Student: How does a nanobody grip a helical surface where exposed leucines lie between lysines and polar side chains? It has to cover the greasy parts without stranding a charge away from water. My target is a DUF4351 domain-containing protein from Oceanospirillales.

Target sequence: MLAENLQNWAQKERNEGRLEGRNEGRNEGQSLALQKLIQLKFGELPEWAQQQIAQADSEQIDHWISTLLEADTLDTLFRKN

Starting nanobody: QVQLQESGGGLVQAGGSLRLSCVASGRTVSDLFTVWFRQAPGKERKFVAAILDGYTIYAESVKGRFTISRDNAKNTVHLQMNSLKPEDTAVYYCHSVDEETREWYWGKGTQVTVSS

Backbone model:
């Protein structure tokens, strides 16, 4: 079940150039959740982070969501810890 | 201040079901993004499920078995856990973030034990 609000948020961010194209494939919901949570925690979602998320499989995305709350910075979140 | 309190954990046999609750105070759950995590003994905390603006997301290991939902009238987020396996044994935590203030809140956890 997909929530319209998260899809609307993603569409608005794409329309305004803050989010690169639609994620396609098996991880769309998890990728959007991670991206939103990063934006909420760190106040930014830079292109390099979006590119790393776009290349990751579902296990990696679940891991980043799992460790997000303990990460001090975006750099430490994407580092192997 | 926002406070979260988990409940509904316990001991259950494999194949059984439990329903966890995360009750918020100080803020309306409809204004919060809520994420369930779990942590097994000696393991790192793992993502389980999230509800973000009504959008529901699940870790691959629980898809089809767990359902996250929100009850705005009771200011509560639920995690319905069906077809439980011993591998689901963990302390389950709810964490929430207020989209407007960007403050993050967490509960103290509730133990789920699934016996074989």
């Amino acid at each position: 079940m997909l929530a319209e609000n998260l899809q609307n948020w993603a569409q608005k961010e794409r329309n305004e150039g803050r989010l690169e194209g639609r994620n396609e494939g098996r991880n769309e919901g998890q990728s959007l959740a991670l991206q939103k949570l990063i934006q909420l925690k760190f106040g930014e979602l830079p292109e390099w982070a979006q590119q790393q998320i776009a290349q990751a499989d579902s296990e990696q995305i679940d891991h980043w969501i799992s460790t997000l709350l303990e990460a001090d910075t975006l750099d430490t979140l994407f580092r192997k810890n | 201040q926002v406070q979260l309190q988990e409940s509904g954990g316990g001991l259950v046999q494999a194949g059984g079901s439990l329903r966890l609750s995360c009750v918020a105070s100080g803020r309306t759950v409809s204004d919060l993004f809520t994420v369930w995590f779990r942590q097994a003994p000696g393991k790192e905390r793992k993502f389980v499920a999230a509800i973000l603006d009504g959008y529901t997301i699940y870790a691959e290991s629980v898809k089809g078995r767990f359902t996250i939902s929100r009850d705005n009238a009771k200011n509560t987020v639920h995690l319905q856990m069906n077809s439980l396996k011993p591998e689901d044994t963990a302390v389950y935590y709810c964490h929430s973030v207020d989209e407007e203030t960007r403050e993050w809140y967490w509960g103290k956890g509730t133990q789920v034990t699934v016996s074989s």

Tutor: Numbering runs sequentially along each chain, with no antibody scheme. Every structure and binding outcome here comes from a prediction model rather than a measurement.

At the start, the binder's framework residues F37 and F47 cover the target's I65 and S66. Its CDR loops lie against the target's A33, L37, L40 and L69, and its E99 forms a salt bridge with the target's K36. Each mutant is compared with the parent sequence, the best design up to that point.

Student: Is predicted binding enhanced by L52W+D53T?

Tutor: No, essentially unaltered. In CDR2, L52 rests on the target's A33, and tryptophan reaches L32 as well, while threonine gives up the aspartate's contact with the target's N5. Gain and loss may cancel, or both may be minor. The parent sequence stays.

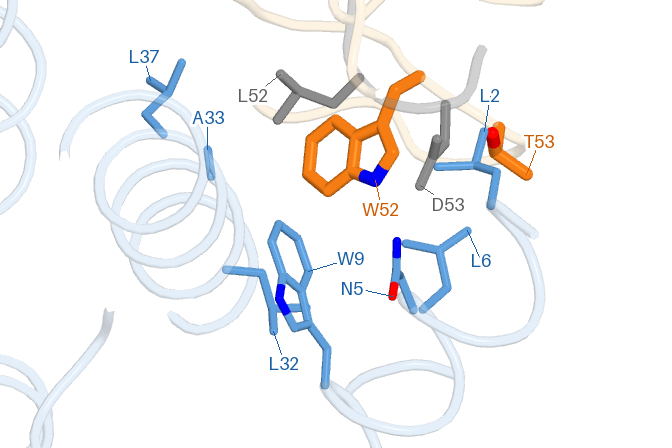
L52W+D53T near the target's N5, L32 and A33, with old side chains gray, new ones orange and target residues blue. Dashes in these pictures mark polar contacts in a single prediction; the discussion ignores those that don't recur across predictions.

Student: How would you classify G54K: affinity-enhancing, affinity-reducing or neutral?

Tutor: Neutral, by prediction. This CDR2 glycine has no steady contact, and lysine only grazes the target's N5. It probably stays mostly in water, and it is not kept.

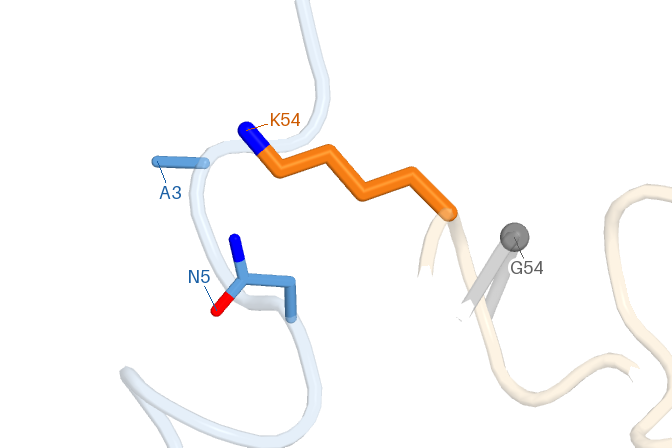
G54K beside the target's A3 and N5.

Student: Would I57V be a step backward?

Tutor: No, a predicted step forward. Valine, one carbon smaller, keeps this CDR2 position against the target's G29, Q30 and A33, and the binder's K63 gains a hydrogen bond to that Q30. Glycine and alanine make a flat patch of helix, where a shorter side chain may allow a closer approach. I57V enters the parent sequence.

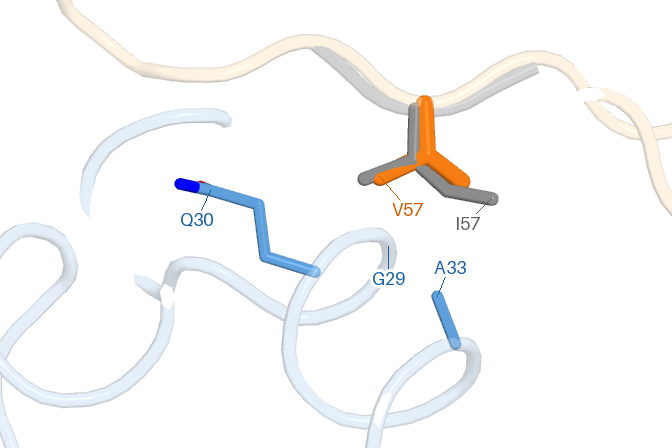
I57V at the target's G29, Q30 and A33, with the old binder laid onto the new pose.

Student: Is binding impaired by V97F?

Tutor: Yes, severely, in the prediction. V97 in CDR3 sits against the target's L40, and with phenylalanine no reliable binding arrangement emerges. Both are hydrophobic, so I suspect the ring is too large for the space. Valine stays.

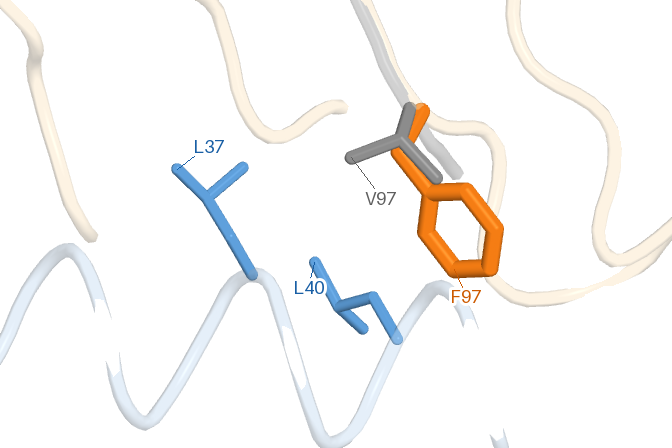
V97F near the target's L37 and L40.

Student: Does W104H enhance binding?

Tutor: No, predicted binding is diminished. This CDR3 tryptophan spans the target's L37, K41 and L69, whereas histidine only brushes the last two. The binder's F33 and L52 pick up contacts, but its V35 and F37 each lose one. The smaller, more polar ring seems unable to cover the leucines, so W104 remains.

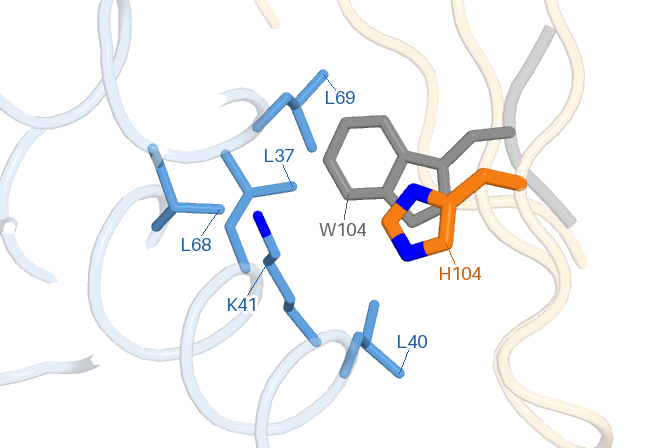
W104H among the target's L37, L40, K41, L68 and L69.

Student: Where does Y58F+V97Y fall?

Tutor: It is predicted to be strongly affinity-reducing, with no dependable pose. Y58 in CDR2 only skims the target's Q30, while V97 loses its small shape beside the target's L40. A second aromatic at 97 fits the crowding idea, though Y58F may contribute. Neither is kept.

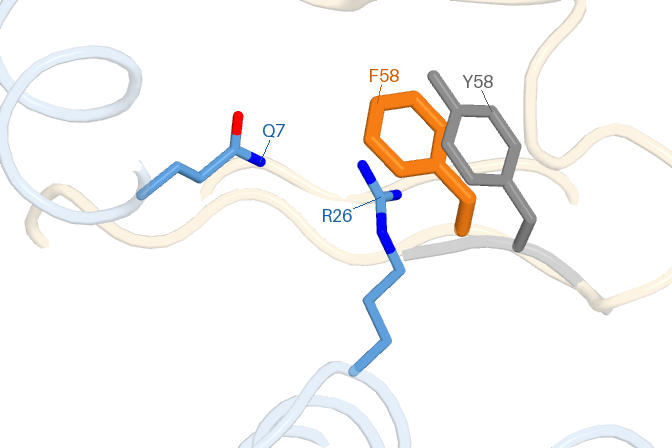
Y58F near the target's Q7 and R26.

Student: Would V35P+R102K set the binder back?

Tutor: Yes, modelled binding worsens. In CDR3, lysine lies on the target's L40 as arginine does, but proline in CDR1 loses valine's contact with the target's L37. The pose shifts, and the binder's F37, L52 and V57 lose contacts while others form. Proline removes a backbone hydrogen-bond donor and may distort the strand, making it the likelier cause. We discard the pair.

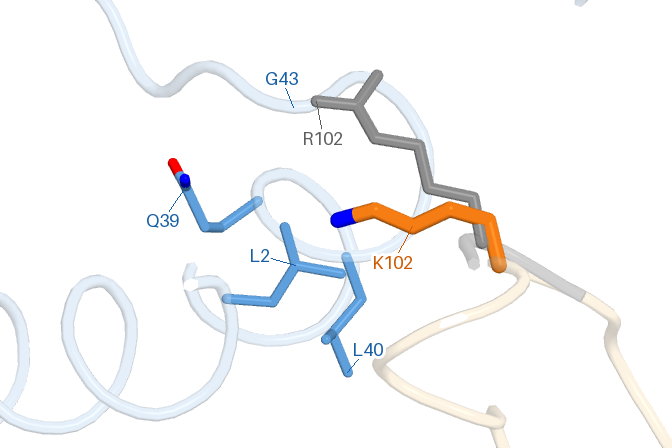
R102K near the target's Q39, L40 and G43.

Student: Is binding impaired by W104L?

Tutor: Yes, the predicted loss is large. The tryptophan's hold on the target's L37, K41 and L69 gives way to no credible pose. Since leucine is hydrophobic and still fares poorly, this position probably needs the breadth of the indole ring. Tryptophan stays.

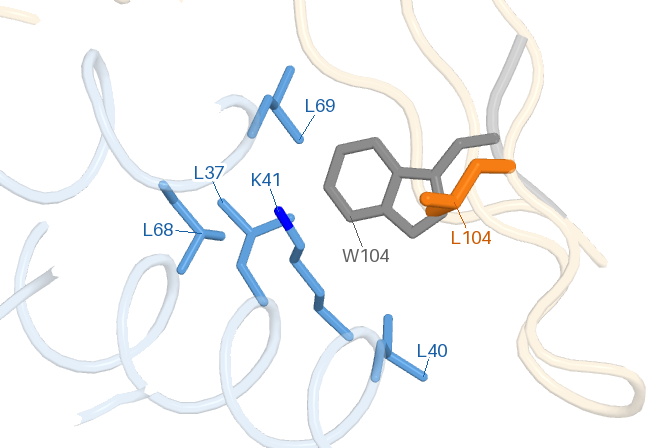
W104L facing the target's L37, K41 and L69.

Student: Does E99D improve binding?

Tutor: No, it is computed to be essentially unchanged. The shorter acid in CDR3 keeps the salt bridge to the target's K36 but no longer leans on L40. Charge appears to matter more than length here. The parent sequence retains E99.

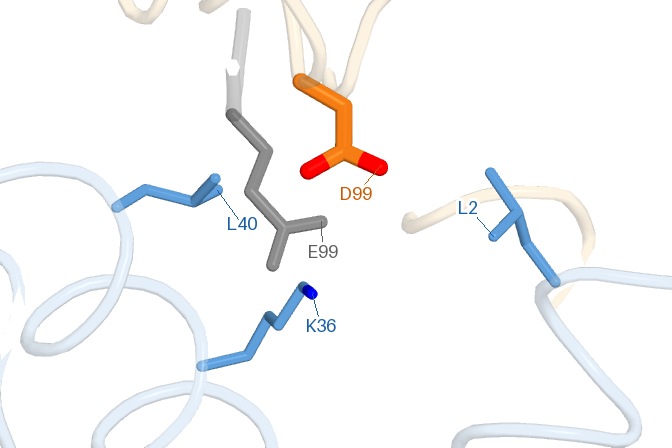
E99D beside the target's K36 and L40.

Student: How do you classify D53Y+Y58F+V97A+E99N?

Tutor: Strongly affinity-reducing in the model, which cannot place the binder with confidence. In the parent sequence, D53 now joins E99 in pairing with the target's K36, and this mutant removes both charges. It also shrinks V97 beside the target's L40 and takes the hydroxyl off Y58. These effects cannot be separated, and all four mutations are dropped.

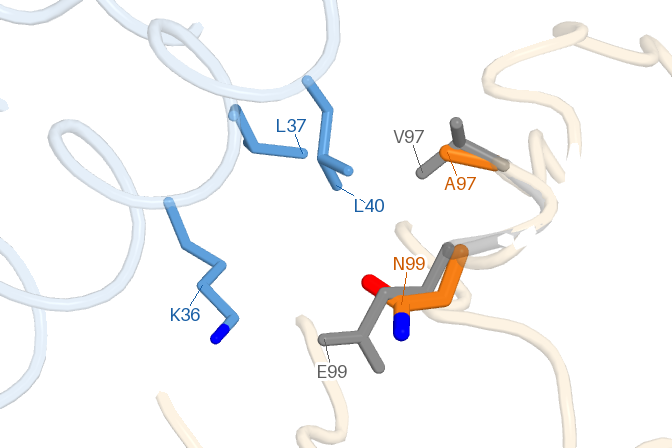
E99N and V97A near the target's K36, L37 and L40, with the mutant laid onto the earlier design's pose.

Student: Would L52I be a step backward?

Tutor: No, the prediction has it moving forward. Leucine touches only the target's A33, while isoleucine reaches A33, K36 and L37. The binder's E60 also gains a hydrogen bond to the target's Q30. Branching nearer the backbone seems to put the same carbons where the helix can meet them. L52I is carried forward.

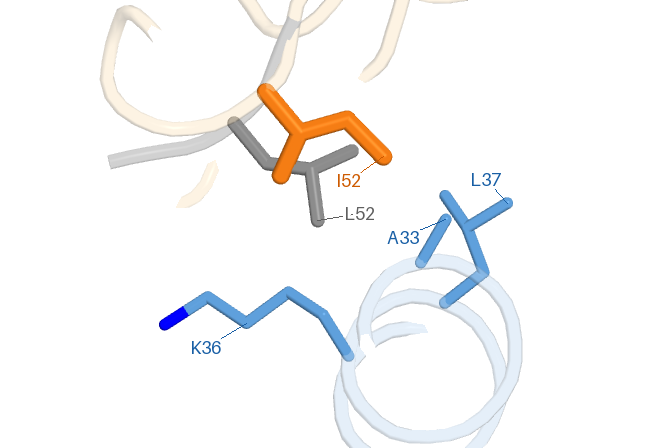
L52I against the target's A33, K36 and L37.

Student: Is binding impaired by I52L+Y55N?

Tutor: No, it is predicted to be preserved. Leucine falls back to the target's A33 alone, while asparagine at CDR2 position 55 keeps tyrosine's contact with the target's W9 and adds L6. That may offset the reversal, but neither effect is isolated. The parent sequence is unchanged.

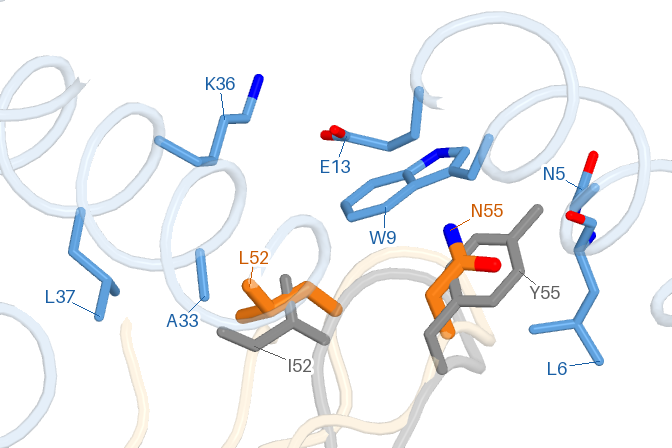
I52L+Y55N near the target's L6, W9, A33, K36 and L37.

Student: Is binding enhanced by I52A?

Tutor: No, the model finds it diminished. Alanine keeps none of isoleucine's contacts with the target's A33, K36 and L37. The binder's D53 salt bridge and E60 hydrogen bond also go, although its F33 and W104 add some packing. A methyl group is probably too short to support this loop against the helix, so I52 stays.

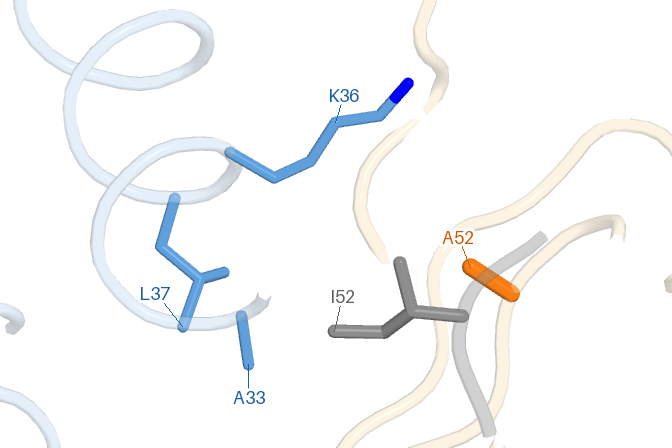
I52A facing the target's A33, K36 and L37.

Student: Which class fits Y58L+E99W?

Tutor: Affinity-reducing, as predicted. Leucine skims the target's Q30 much as tyrosine does, but tryptophan forfeits the salt bridge to the target's K36 and hardly reaches L40. The binder's Y55 and E60 lose contacts too. The missing charge is a plausible cause, given that aspartate is tolerated at 99. Neither mutation is kept.

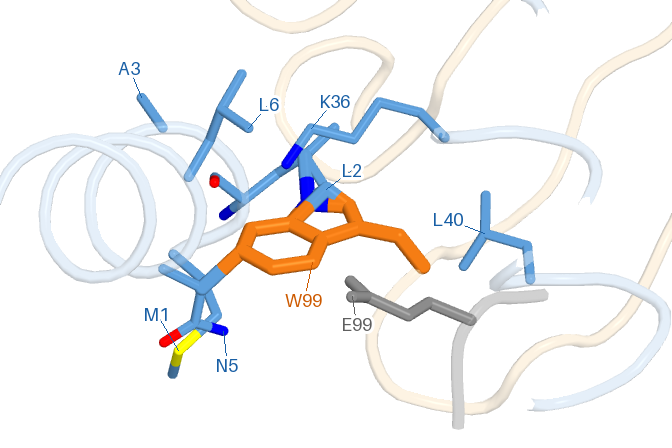
E99W near the target's K36 and L40.

Student: Would F33H+E103R be a step backward?

Tutor: No, a step forward in predicted binding. Histidine in CDR1 lies on the target's K36 and L40 just as phenylalanine does, and CDR3 position 103 has no steady contact before or after. The contacts don't explain the gain. Both mutations join the parent sequence.

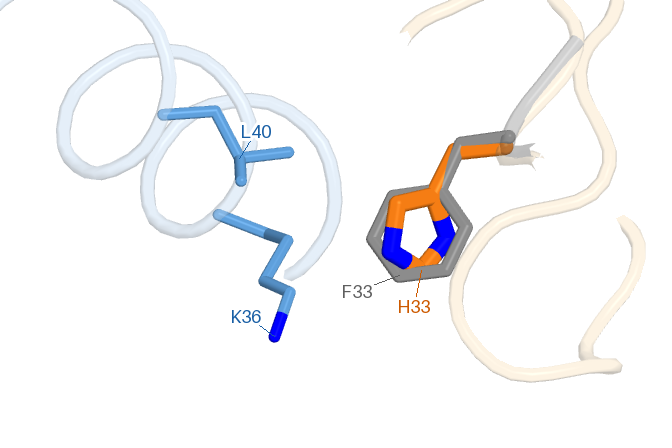
F33H against the target's K36 and L40.

Student: Is binding impaired by Y55L+T56P+Y58K+R102K?

Tutor: Not at all; it is predicted to be enhanced. Positions 55 and 56 have no steady contact before or after, and K102 takes over arginine's place on the target's L40. Y58 only brushes the target's Q30 and D62, whereas K58 makes a hydrogen bond with Q30 through backbone. That bond may help, and proline may stiffen CDR2, but no mutation earns the credit alone. All four are kept.

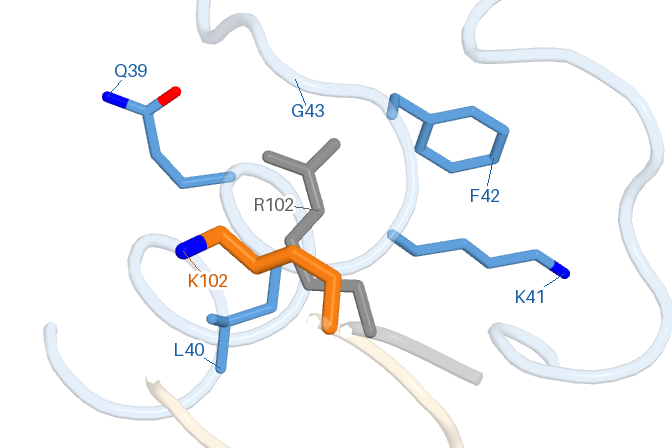
R102K beside the target's Q39, L40 and K41.

Student: Does D53Y+A59G enhance binding?

Tutor: No, computed binding is diminished. Tyrosine still touches the target's K36 and adds L6, but a hydrogen bond replaces the salt bridge. Glycine, like alanine, only grazes the target's Q30 and D62, and may loosen CDR2. The lost charge could matter now: the earlier, tolerated D53T comes in a design without that bridge. We keep the parent sequence.

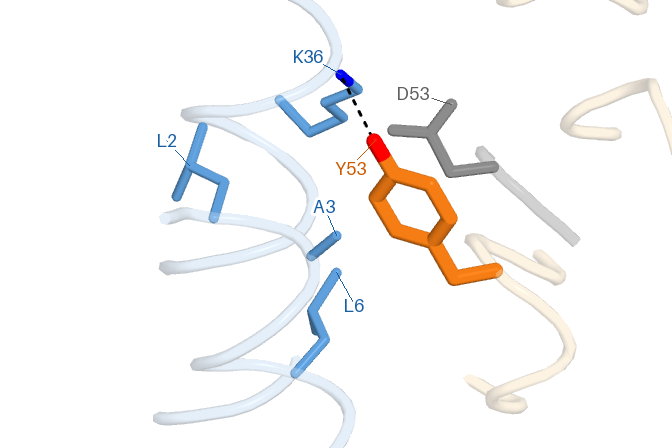
D53Y near the target's L6 and K36.

Student: How would you classify H33K+I52R?

Tutor: Strongly affinity-reducing by prediction, with no trustworthy pose. In the parent sequence, H33 and I52 both touch the target's K36, and they cover its L40 and L37 respectively. Two positive charges there probably repel the lysine and suit the leucines poorly. Neither is kept.

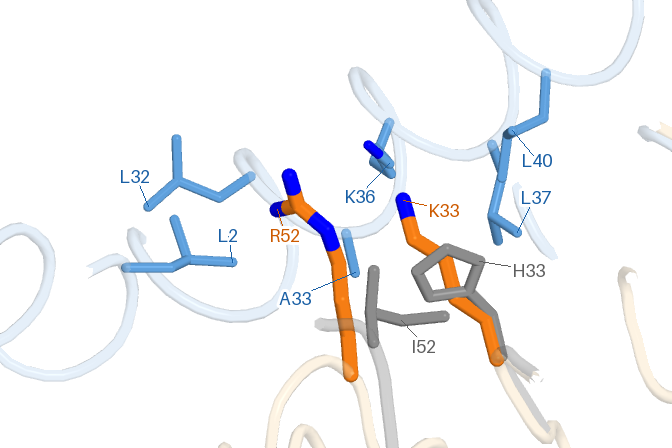
I52R+H33K near the target's A33, K36, L37 and L40, with the mutant laid onto the earlier design's pose.

Student: Which design comes out best overall?

Tutor: The one carrying F33H+L52I+Y55L+T56P+I57V+Y58K+R102K+E103R. Its modelled interface is confident, and its predicted binding is far better than the starting nanobody's.

Final sequence: QVQLQESGGGLVQAGGSLRLSCVASGRTVSDLHTVWFRQAPGKERKFVAAIIDGLPVKAESVKGRFTISRDNAKNTVHLQMNSLKPEDTAVYYCHSVDEETKRWYWGKGTQVTVSS

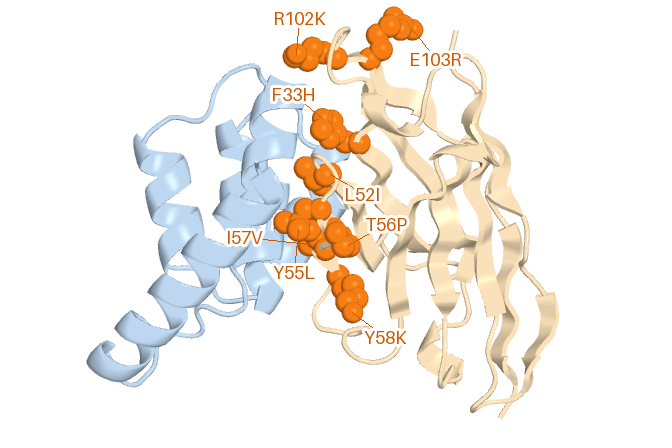
The final complex, with the target pale blue, the binder pale orange and side chains that differ from the start as orange spheres.

Student: What does this target want from a binder?

Tutor: The predictions favor closely fitted hydrophobic cover with acids beside it. On the binder, that means a broad tryptophan at 104 over the target's L37, K41 and L69, valine at 97 against L40, isoleucine at 52 across A33, K36 and L37, and a compact valine at 57 on the flat patch around G29. The binder's F37 and F47 cover the target's I65 and S66, though no mutant tests them.

Around the target's K36, the predictions favor negative charge at binder positions 53 and 99, with either acid serving at 99, and a ring such as histidine at 33. They disfavor shrinking 104, an aromatic at 97 and alanine at 52. On the weaker evidence of combined mutations, they also disfavor proline at 35, removing the acids that pair with the target's K36, and placing positive charges next to that lysine.